The target is the constitutive methylated-DNA--protein-cysteine methyltransferase from Alphaproteobacteria.

Target sequence: MNLDKTNIFGSIRTPIGIISVQEKNKKILSLNWTNRIIEPSTPLLIKTLLKIKNYFEKKKDICSIPIKLDKTDAQIKILLAIMNIPIGRFTTYGKLAKQLNTHPRFVGYTCSINPLPLIIPCHRILSVDKKIGGYSCGKGKETKLWLLKHEKIYL

Starting minibinder: SKEEEEEKIKKEARKVIEKIRKLMEENGMDPAELIEELYKAANGDNPKGFLKMLKEMLKEMEEDFKKQQ

Predicted starting complex, target first:
């Protein structure tokens, strides 16, 4: 009955807007843009928002965050593979699709429904010939370009 | 209604998935894994976006198989 009362949010200002993260049952479930400042009230939220801050201020990768994904097994496989792409590195929709034995359009779609942008760094997936591709978060391709430049990935 | 529009979109998505299956079979590919993944994903939260992706996938597969001929 009261499991929904364990949904807790915290937010932080960043160069790409105000970012809110959602915790439930000691896992991070979502990251979204918001217009609200919410002080983090749990150790996990505090740690997660600090890692996001350090990504922007110190160019440190965001890692070791316990997450929960409510997606199909194939989508989780794709999202977890993306989560392993290090800061400053990239791949393409086609290469990732070949690695995971799926179709590039399904990879792109899965990126478009990524519940945890930044933590699952879908901005590091490009089209062939270092073309930017799509991005469904923040200000779209403008935000993706900002993140890539931040990581010294020049198109 | 919104529910009727969503169901109509999901019904169309299933039709496009079957076209993808048939195209793969006609070109000697094993569709089982991809088609299962697509049917599972069709029940997600963004049926309109998923349908658009399916149509793009079908078009690309048609173009790719034509290039191999």
């Amino acid at each position: 009955m009261n499991l929904d009362k364990t949904n807790i949010f915290g937010s932080i200002r960043t160069p790409i807007g105000i970012i809110s993260v959602q915790e439930k049952n000691k896992k991070i479930l979502s990251l979204n843009w918001t217009n609200r400042i919410i002080e983090p009230s749990t150790p996990l939220l505090i740690k997660t928002l600090l890692k996001i801050k350090n990504y922007f201020e110190k160019k440190k990768d965001i890692c070791s965050i316990p997450i929960k994904l409510d997606k199909t097994d194939a989508q989780i496989k794709i999202l977890l593979a993306i989560m392993n792409i290090p800061i400053g590195r990239f791949t393409t929709y086609g290469k990732l699709a070949k690695q995971l034995n799926t179709h590039p359009r399904f990879v792109g779609y899965t990126c478009s429904i990524n519940p945890l942008p930044l933590i699952i760094p879908c901005h590091r997936i490009l089209s062939v010939d270092k073309k930017i591709g799509g991005y469904s978060c923040g200000k779209g391709k403008e935000t993706k370009l900002w993140l890539l430049k931040h990581e010294k990935i020049y198109l | 209604s919104k529910e009727e529009e969503e169901e109509k979109i999901k019904k169309e998505a299933r039709k496009v998935i079957e076209k993808i299956r048939k195209l793969m079979e006609e070109n000697g590919m094993d569709p089982a894994e991809l088609i299962e993944e697509l049917y599972k994903a069709a029940n997600g939260d963004n049926p309109k976006g998923f349908l658009k992706m399916l149509k793009e996938m079908l078009k690309e597969m048609e173009e790719d198989f034509k290039k191999q001929q």

Every structure and binding outcome here comes from prediction, and none has been measured.

## Variant 1: F50I

Swapping F50 in the binder's third helix for isoleucine scores far below the starting design, which remains the baseline. I50 still meets target Y109, but binder A41 loses its packing against target F106, and binder E60 its packing against target R105. A smaller, branched side chain probably cannot cover the tyrosine as a flat ring does, and the neighbouring contacts may loosen as a result.

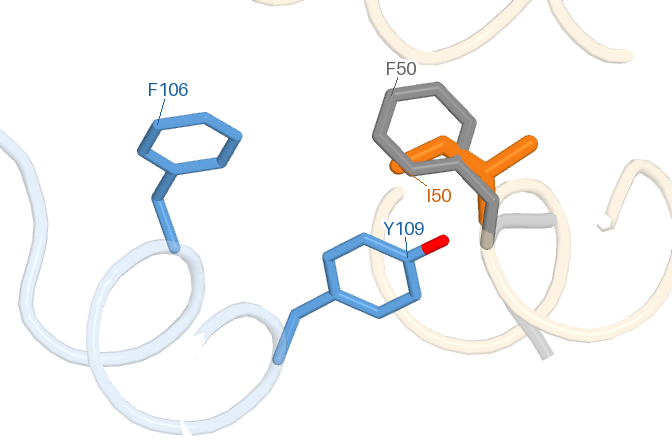
F50I beside target F106 and Y109, with the old side chain in gray, the new one in orange and target residues in blue. In every panel, a dashed line is a polar contact in that particular model; the description keeps to bonds found in a majority of the models.

## Variant 2: M53D

With M53D, also in helix 3, predicted affinity falls sharply. The methionine lies against target R105, F106 and Y109, whereas the aspartate variant cannot be placed on the target with confidence. The likely cost is trading a long, greasy side chain for a short carboxylate that prefers water to aromatic rings.

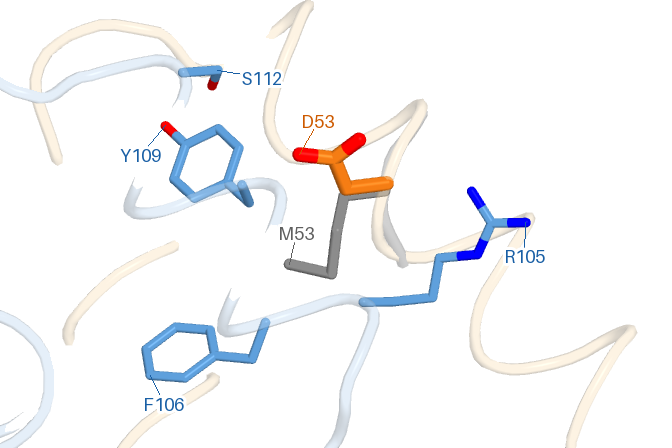
M53D laid onto the baseline's pose, with target R105, F106, Y109 and S112.

## Variant 3: M53K

M53K makes the design much less likely to bind, by the model. Again no reliable binding mode emerges. Lysine has the reach of methionine, so length alone seems insufficient: it would bring a charge onto target F106 and Y109, close to the already positive R105. The baseline keeps M53.

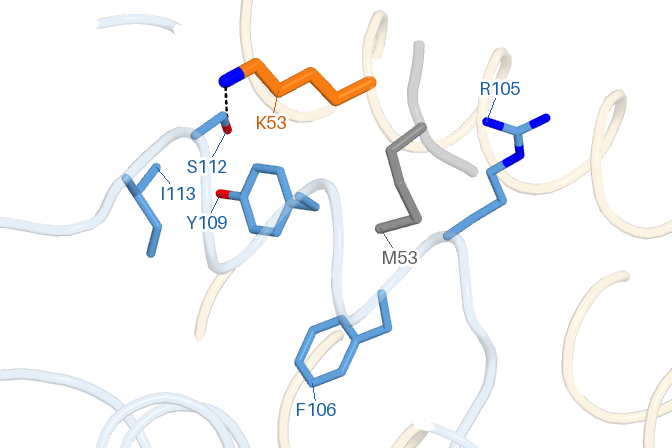
M53K with target R105, F106, Y109, S112 and I113.

## Variant 4: L38F

In helix 2, L38F leaves the modelled interaction much weaker. The new ring rests on target F106, as the leucine does. Binder F50 now reaches that residue too, and binder E37 gains a hydrogen bond to the backbone of target A74. These contacts do not explain the drop, but they show that a busier interface need not score better.

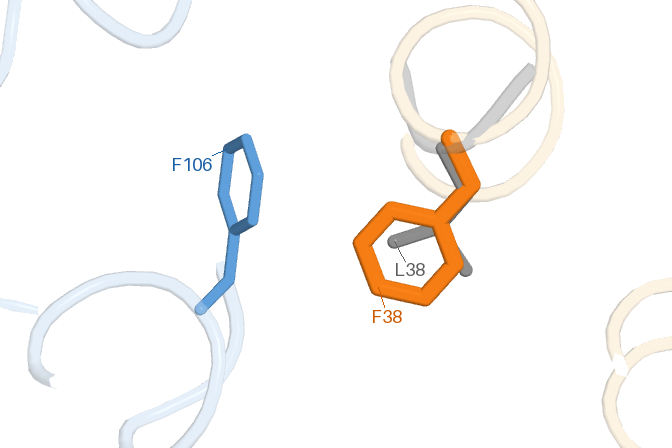
L38F next to target F106.

## Variant 5: E33K

Predicted affinity rises with E33K, a charge reversal in helix 2. The glutamate only grazes target N101, while the lysine lies along it and hydrogen-bonds to the backbone of target L100 and N101. Binder E37 also picks up packing against target F106. Backbone carbonyls need a hydrogen-bond donor, which lysine offers and glutamate does not, and that plausibly accounts for the gain. This variant becomes the baseline.

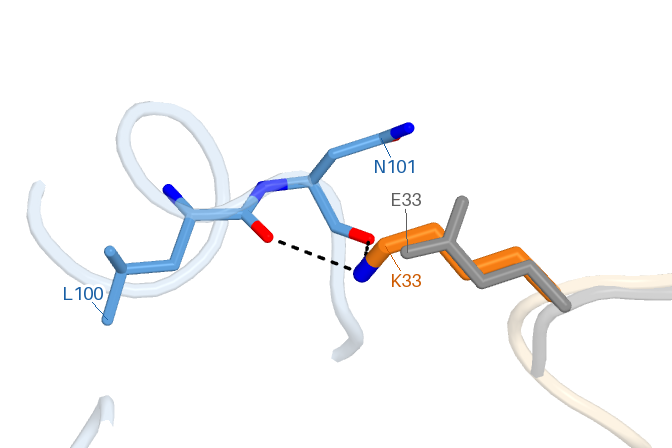
E33K with target L100 and N101.

## Variant 6: K40E/E60D

The pair K40E/E60D scores above the baseline. In helix 2, K40 rests against target T72, which E40 hardly reaches. In helix 3, the shorter D60 keeps the salt bridge to target R105 but gives up the glutamate's packing against it. Lighter contact is no obvious reason for a gain, and neither swap can take the credit alone. Both are carried forward with E33K.

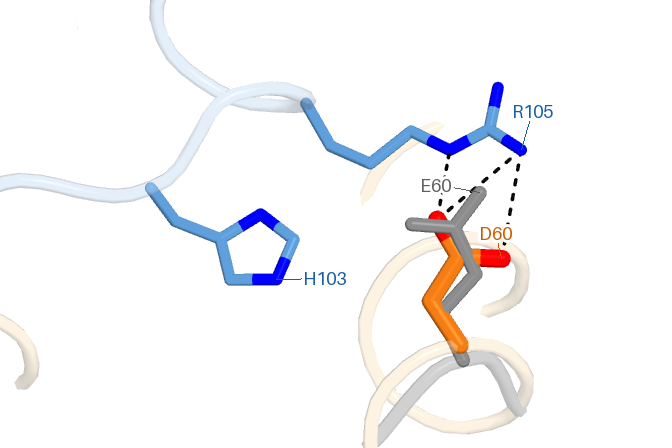
E60D with target H103 and R105.

## Variant 7: E37A/N46H

E37A/N46H leaves predicted affinity about where it was. In helix 2, alanine keeps the contact with target F106 but loses E37's packing on target A74 and its hydrogen bond to target T102. Binder K33 also loses its bond to the backbone of target N101. In the binder's loop, N46 only skims target Y109, whereas H46 settles against target I113. Gains and losses may cancel, or all may be minor. Neither swap is kept.

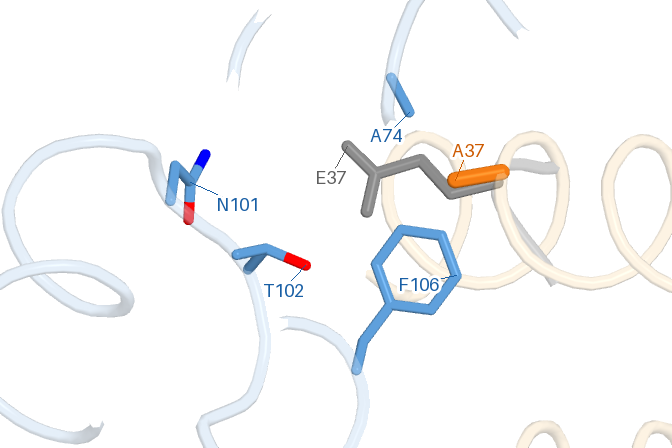
E37A with target A74, N101, T102 and F106.

## Variant 8: F50M/M57G

The modelled interaction gets far weaker with F50M/M57G, and the variant has no dependable placement. In the baseline, binder F50 sits against target Y109, and binder M57 spans target H103 and R105. The swaps remove the ring from one site and the whole side chain from the other, and glycine also tends to destabilize a helix. Either change could be responsible.

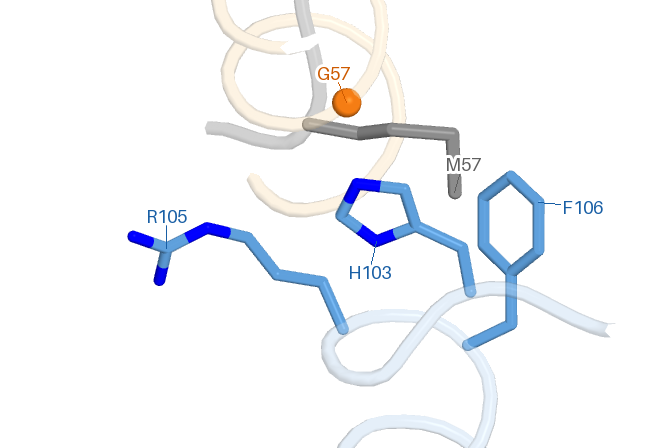
M57G with target H103, R105 and F106.

## Variant 9: F50I/D60Q

Combining F50I with D60Q scores far below the baseline. I50 stays against target Y109, which gains a hydrogen bond from binder N46. Neutral Q60 offers target R105 a hydrogen bond in place of a salt bridge. Since F50I alone is very costly in the starting design, it may be enough to explain this result, and the price of losing the charge remains unknown.

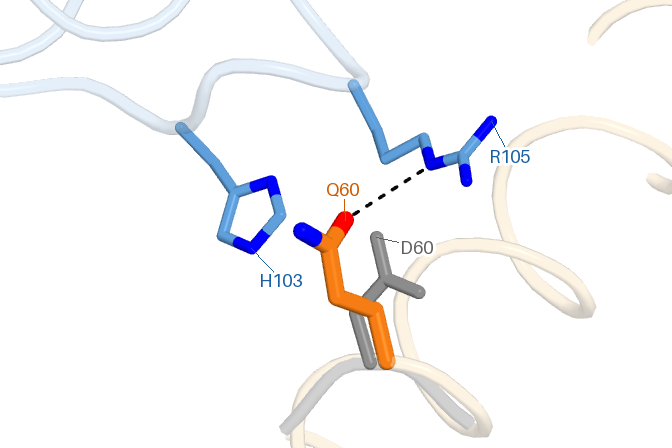
D60Q with target H103 and R105.

## Variant 10: L34I/E56L

By the model, L34I/E56L is about as likely to bind as the baseline. In helix 2, L34 leans on target H103, while I34 only brushes target T102 and H103. In helix 3, L56 still lies against target R105 but cannot form the salt bridge, and binder D60 gains packing on that arginine. Nonpolar contact along the arginine may make up for the lost charge pair. The baseline is unchanged.

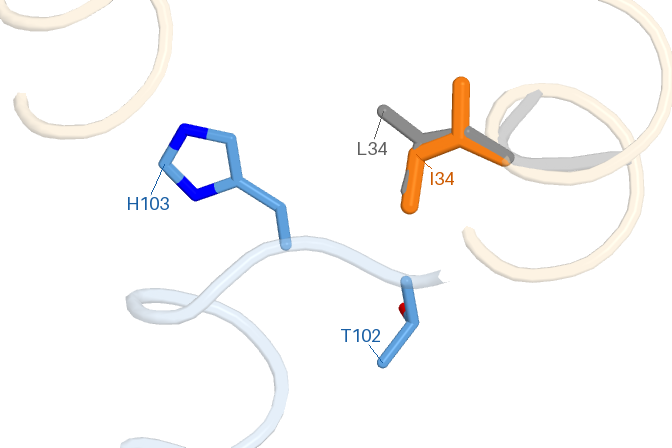
L34I with target T102 and H103.

## Variant 11: A41H/F50Y

Predicted affinity falls steeply with A41H/F50Y. The small A41 in helix 2 fits against target F106; histidine instead contacts and hydrogen-bonds to target Q75, and binder E37 loses its own contact with F106. Y50 remains on target Y109. Uncovering the target's phenylalanine is a plausible cause, though the hydroxyl added at binder position 50 could also contribute.

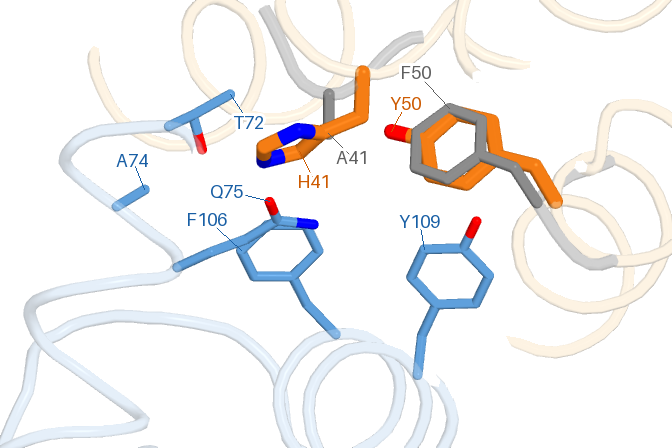
A41H/F50Y with target T72, A74, Q75, F106 and Y109.

## Variant 12: G49W/F50E

G49W/F50E, at adjacent positions in helix 3, is much less likely to bind in the model. In the baseline, G49 is at the edge of contact with target Y109 and F50 lies against it, but the variant yields no trustworthy complex. Tryptophan may be too bulky for a glycine's place, and glutamate is probably a poor partner for the face of a tyrosine ring. The two effects cannot be separated here.

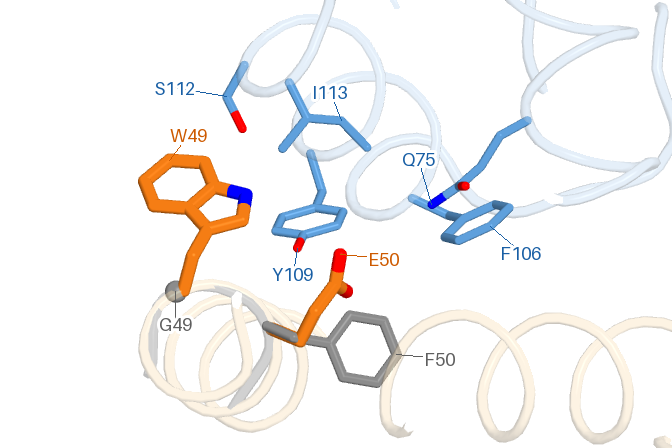
G49W/F50E laid onto the baseline's pose, with target Q75, F106, Y109, S112 and I113.

## Variant 13: E37R/M53L

With E37R/M53L, the design scores far below the baseline, and its position on the target is uncertain. Arginine reverses the charge of a residue that contacts target A74, T102 and F106, one helical turn from binder K33. Leucine is hydrophobic, but may be too short and branched to span target R105, F106 and Y109 as methionine does. Either swap, or both, could be at fault.

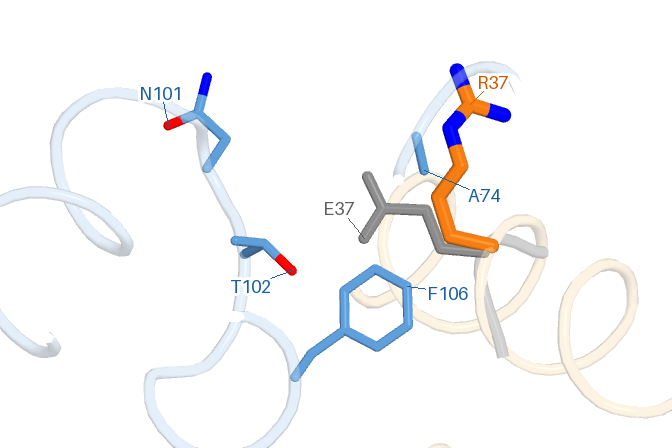
E37R with target A74, N101, T102 and F106.

## Variant 14: M53Q/D60E

M53Q/D60E greatly weakens the modelled interaction, leaving no convincing arrangement of the two chains. D60E merely restores a glutamate that pairs with target R105 in earlier baselines, so suspicion falls on M53Q, although it is not tested alone. Glutamine is close to methionine in size, but its polar amide is probably ill suited to target F106 and Y109.

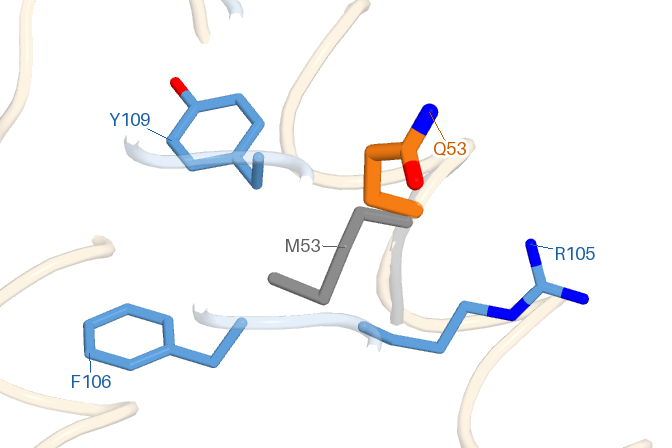
M53Q laid onto the baseline's pose, with target R105, F106 and Y109.

## Variant 15: E40H

E40H scores level with the baseline and is not kept. Histidine restores packing against target T72, which the glutamate scarcely touches. That contact seems to be worth little, consistent with binder position 40 giving it up in the K40E/E60D variant.

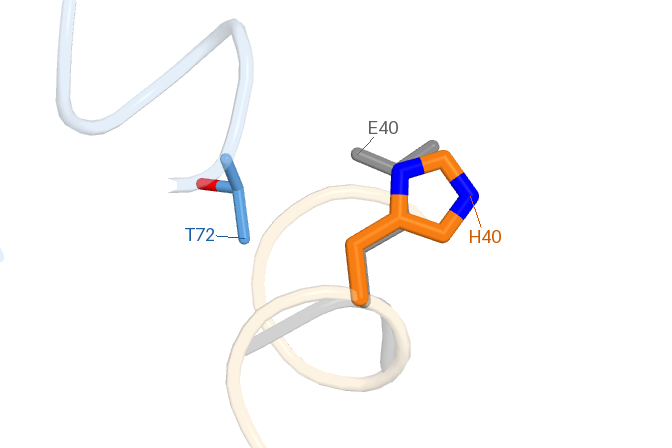
E40H beside target T72.

## Variant 16: E56Q

E56Q brings a large fall in predicted affinity. Glutamine keeps the packing against target R105 but loses the salt bridge. It is tempting to call the charge essential, yet L34I/E56L loses it too and holds its score. Perhaps leucine compensates with nonpolar contact in a way glutamine cannot, but the contacts do not settle this.

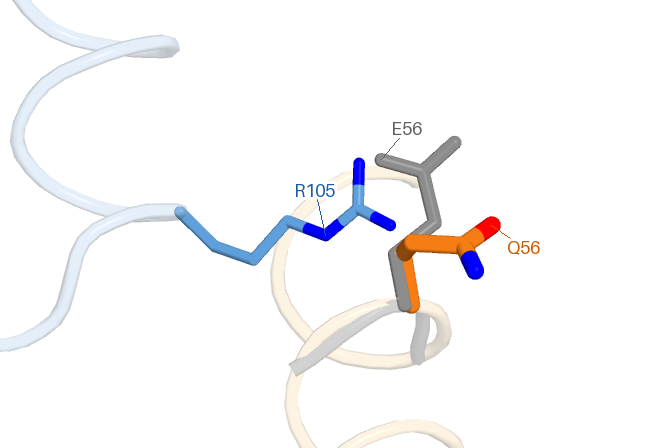
E56Q beside target R105.

## Variant 17: K66A

The modelled interaction is essentially unchanged by K66A, near the binder's C-terminus in helix 3. Neither lysine nor alanine makes a lasting contact with the target, and both suit a helix, which probably explains the indifference. K66 stays.

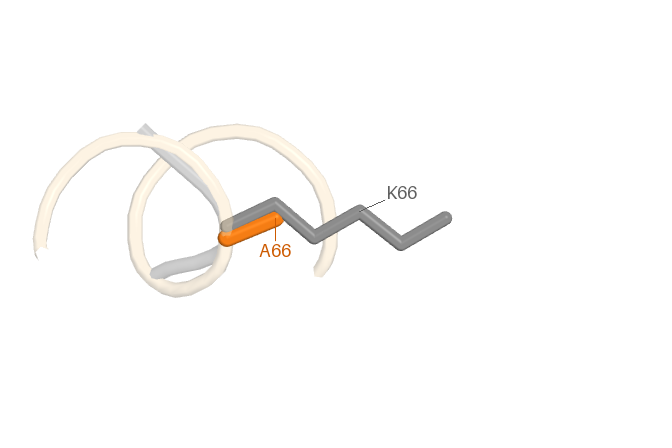
K66A, with no target residue close enough to be drawn.

## Variant 18: E37K

E37K makes binding far less likely, by the model. K37 still touches target A74, but loses the glutamate's contacts with target F106 and T102 and instead bonds to the backbone of target N101. Meanwhile binder K33 loses its whole hold on target L100 and N101. Two lysines a turn apart may repel each other and compete for the same backbone. That would fit alanine being tolerated here and the arginine variant scoring poorly, though each comes with a second swap.

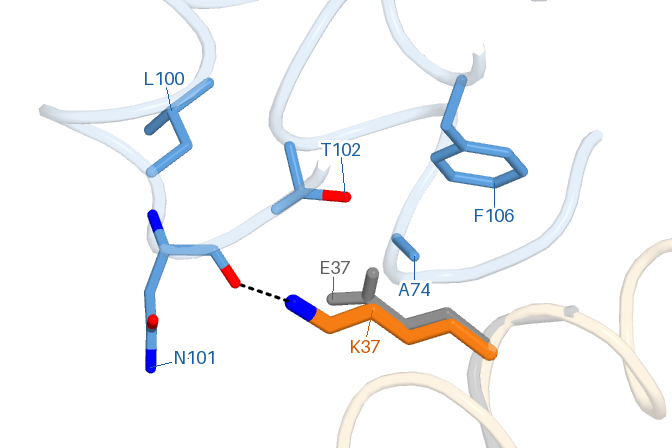
E37K with target A74, L100, N101, T102 and F106.

## Variant 19: L38P/E56Q

Predicted affinity drops a long way with L38P/E56Q, and the binder cannot be positioned reliably. Proline replaces the leucine that rests on target F106 and is likely to distort helix 2. E56Q removes a charge that pairs with target R105 and is already very costly alone, so the proline's share is unknown.

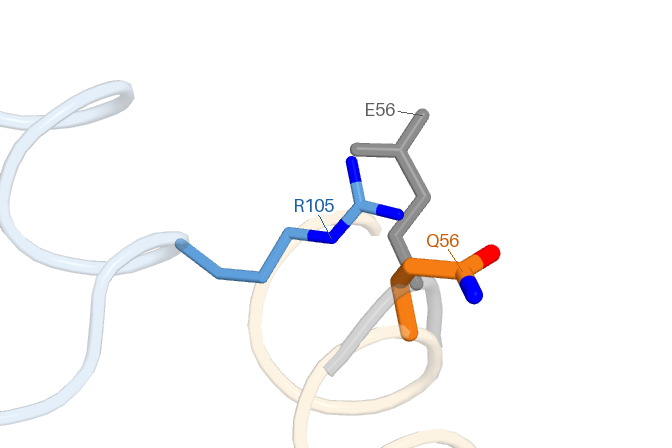
The E56Q swap of this pair, with target R105.

## What the target wants

The best design overall is E33K/K40E/E60D, which scores above the start and has a confidently predicted interface.

Final sequence: SKEEEEEKIKKEARKVIEKIRKLMEENGMDPAKLIEELYEAANGDNPKGFLKMLKEMLKDMEEDFKKQQ

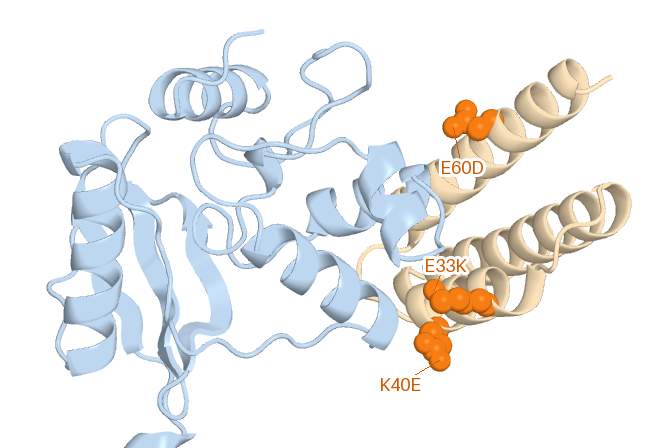
The whole final complex, with the target in pale blue, the binder in pale orange and the side chains changed by E33K/K40E/E60D as orange spheres.

The predictions favor a closely fitted hydrophobic face on binder helices 2 and 3. Binder M53 spans target R105, F106 and Y109, and every variant that replaces it loses a reliable binding mode. Phenylalanine is preferred at binder position 50 against target Y109, as are leucine at 38 and, on less direct evidence, a small alanine at 41 against target F106. Binder L34, M57 and M61 cover target H103 with nonpolar side chains.

Around this core, the predictions favor a donor such as lysine at binder position 33 for the backbone of target L100 and N101, and acidic residues at binder positions 56 and 60 for target R105. Leucine at 56 is tolerated alongside L34I, while glutamine there is costly. Binder positions 40 and 66 appear more forgiving.

By the model, the things to avoid are charged or polar side chains in the hydrophobic core, extra bulk facing target F106, a positive charge at binder position 37 beside K33, and probably glycine or proline in place of the helices' contact residues.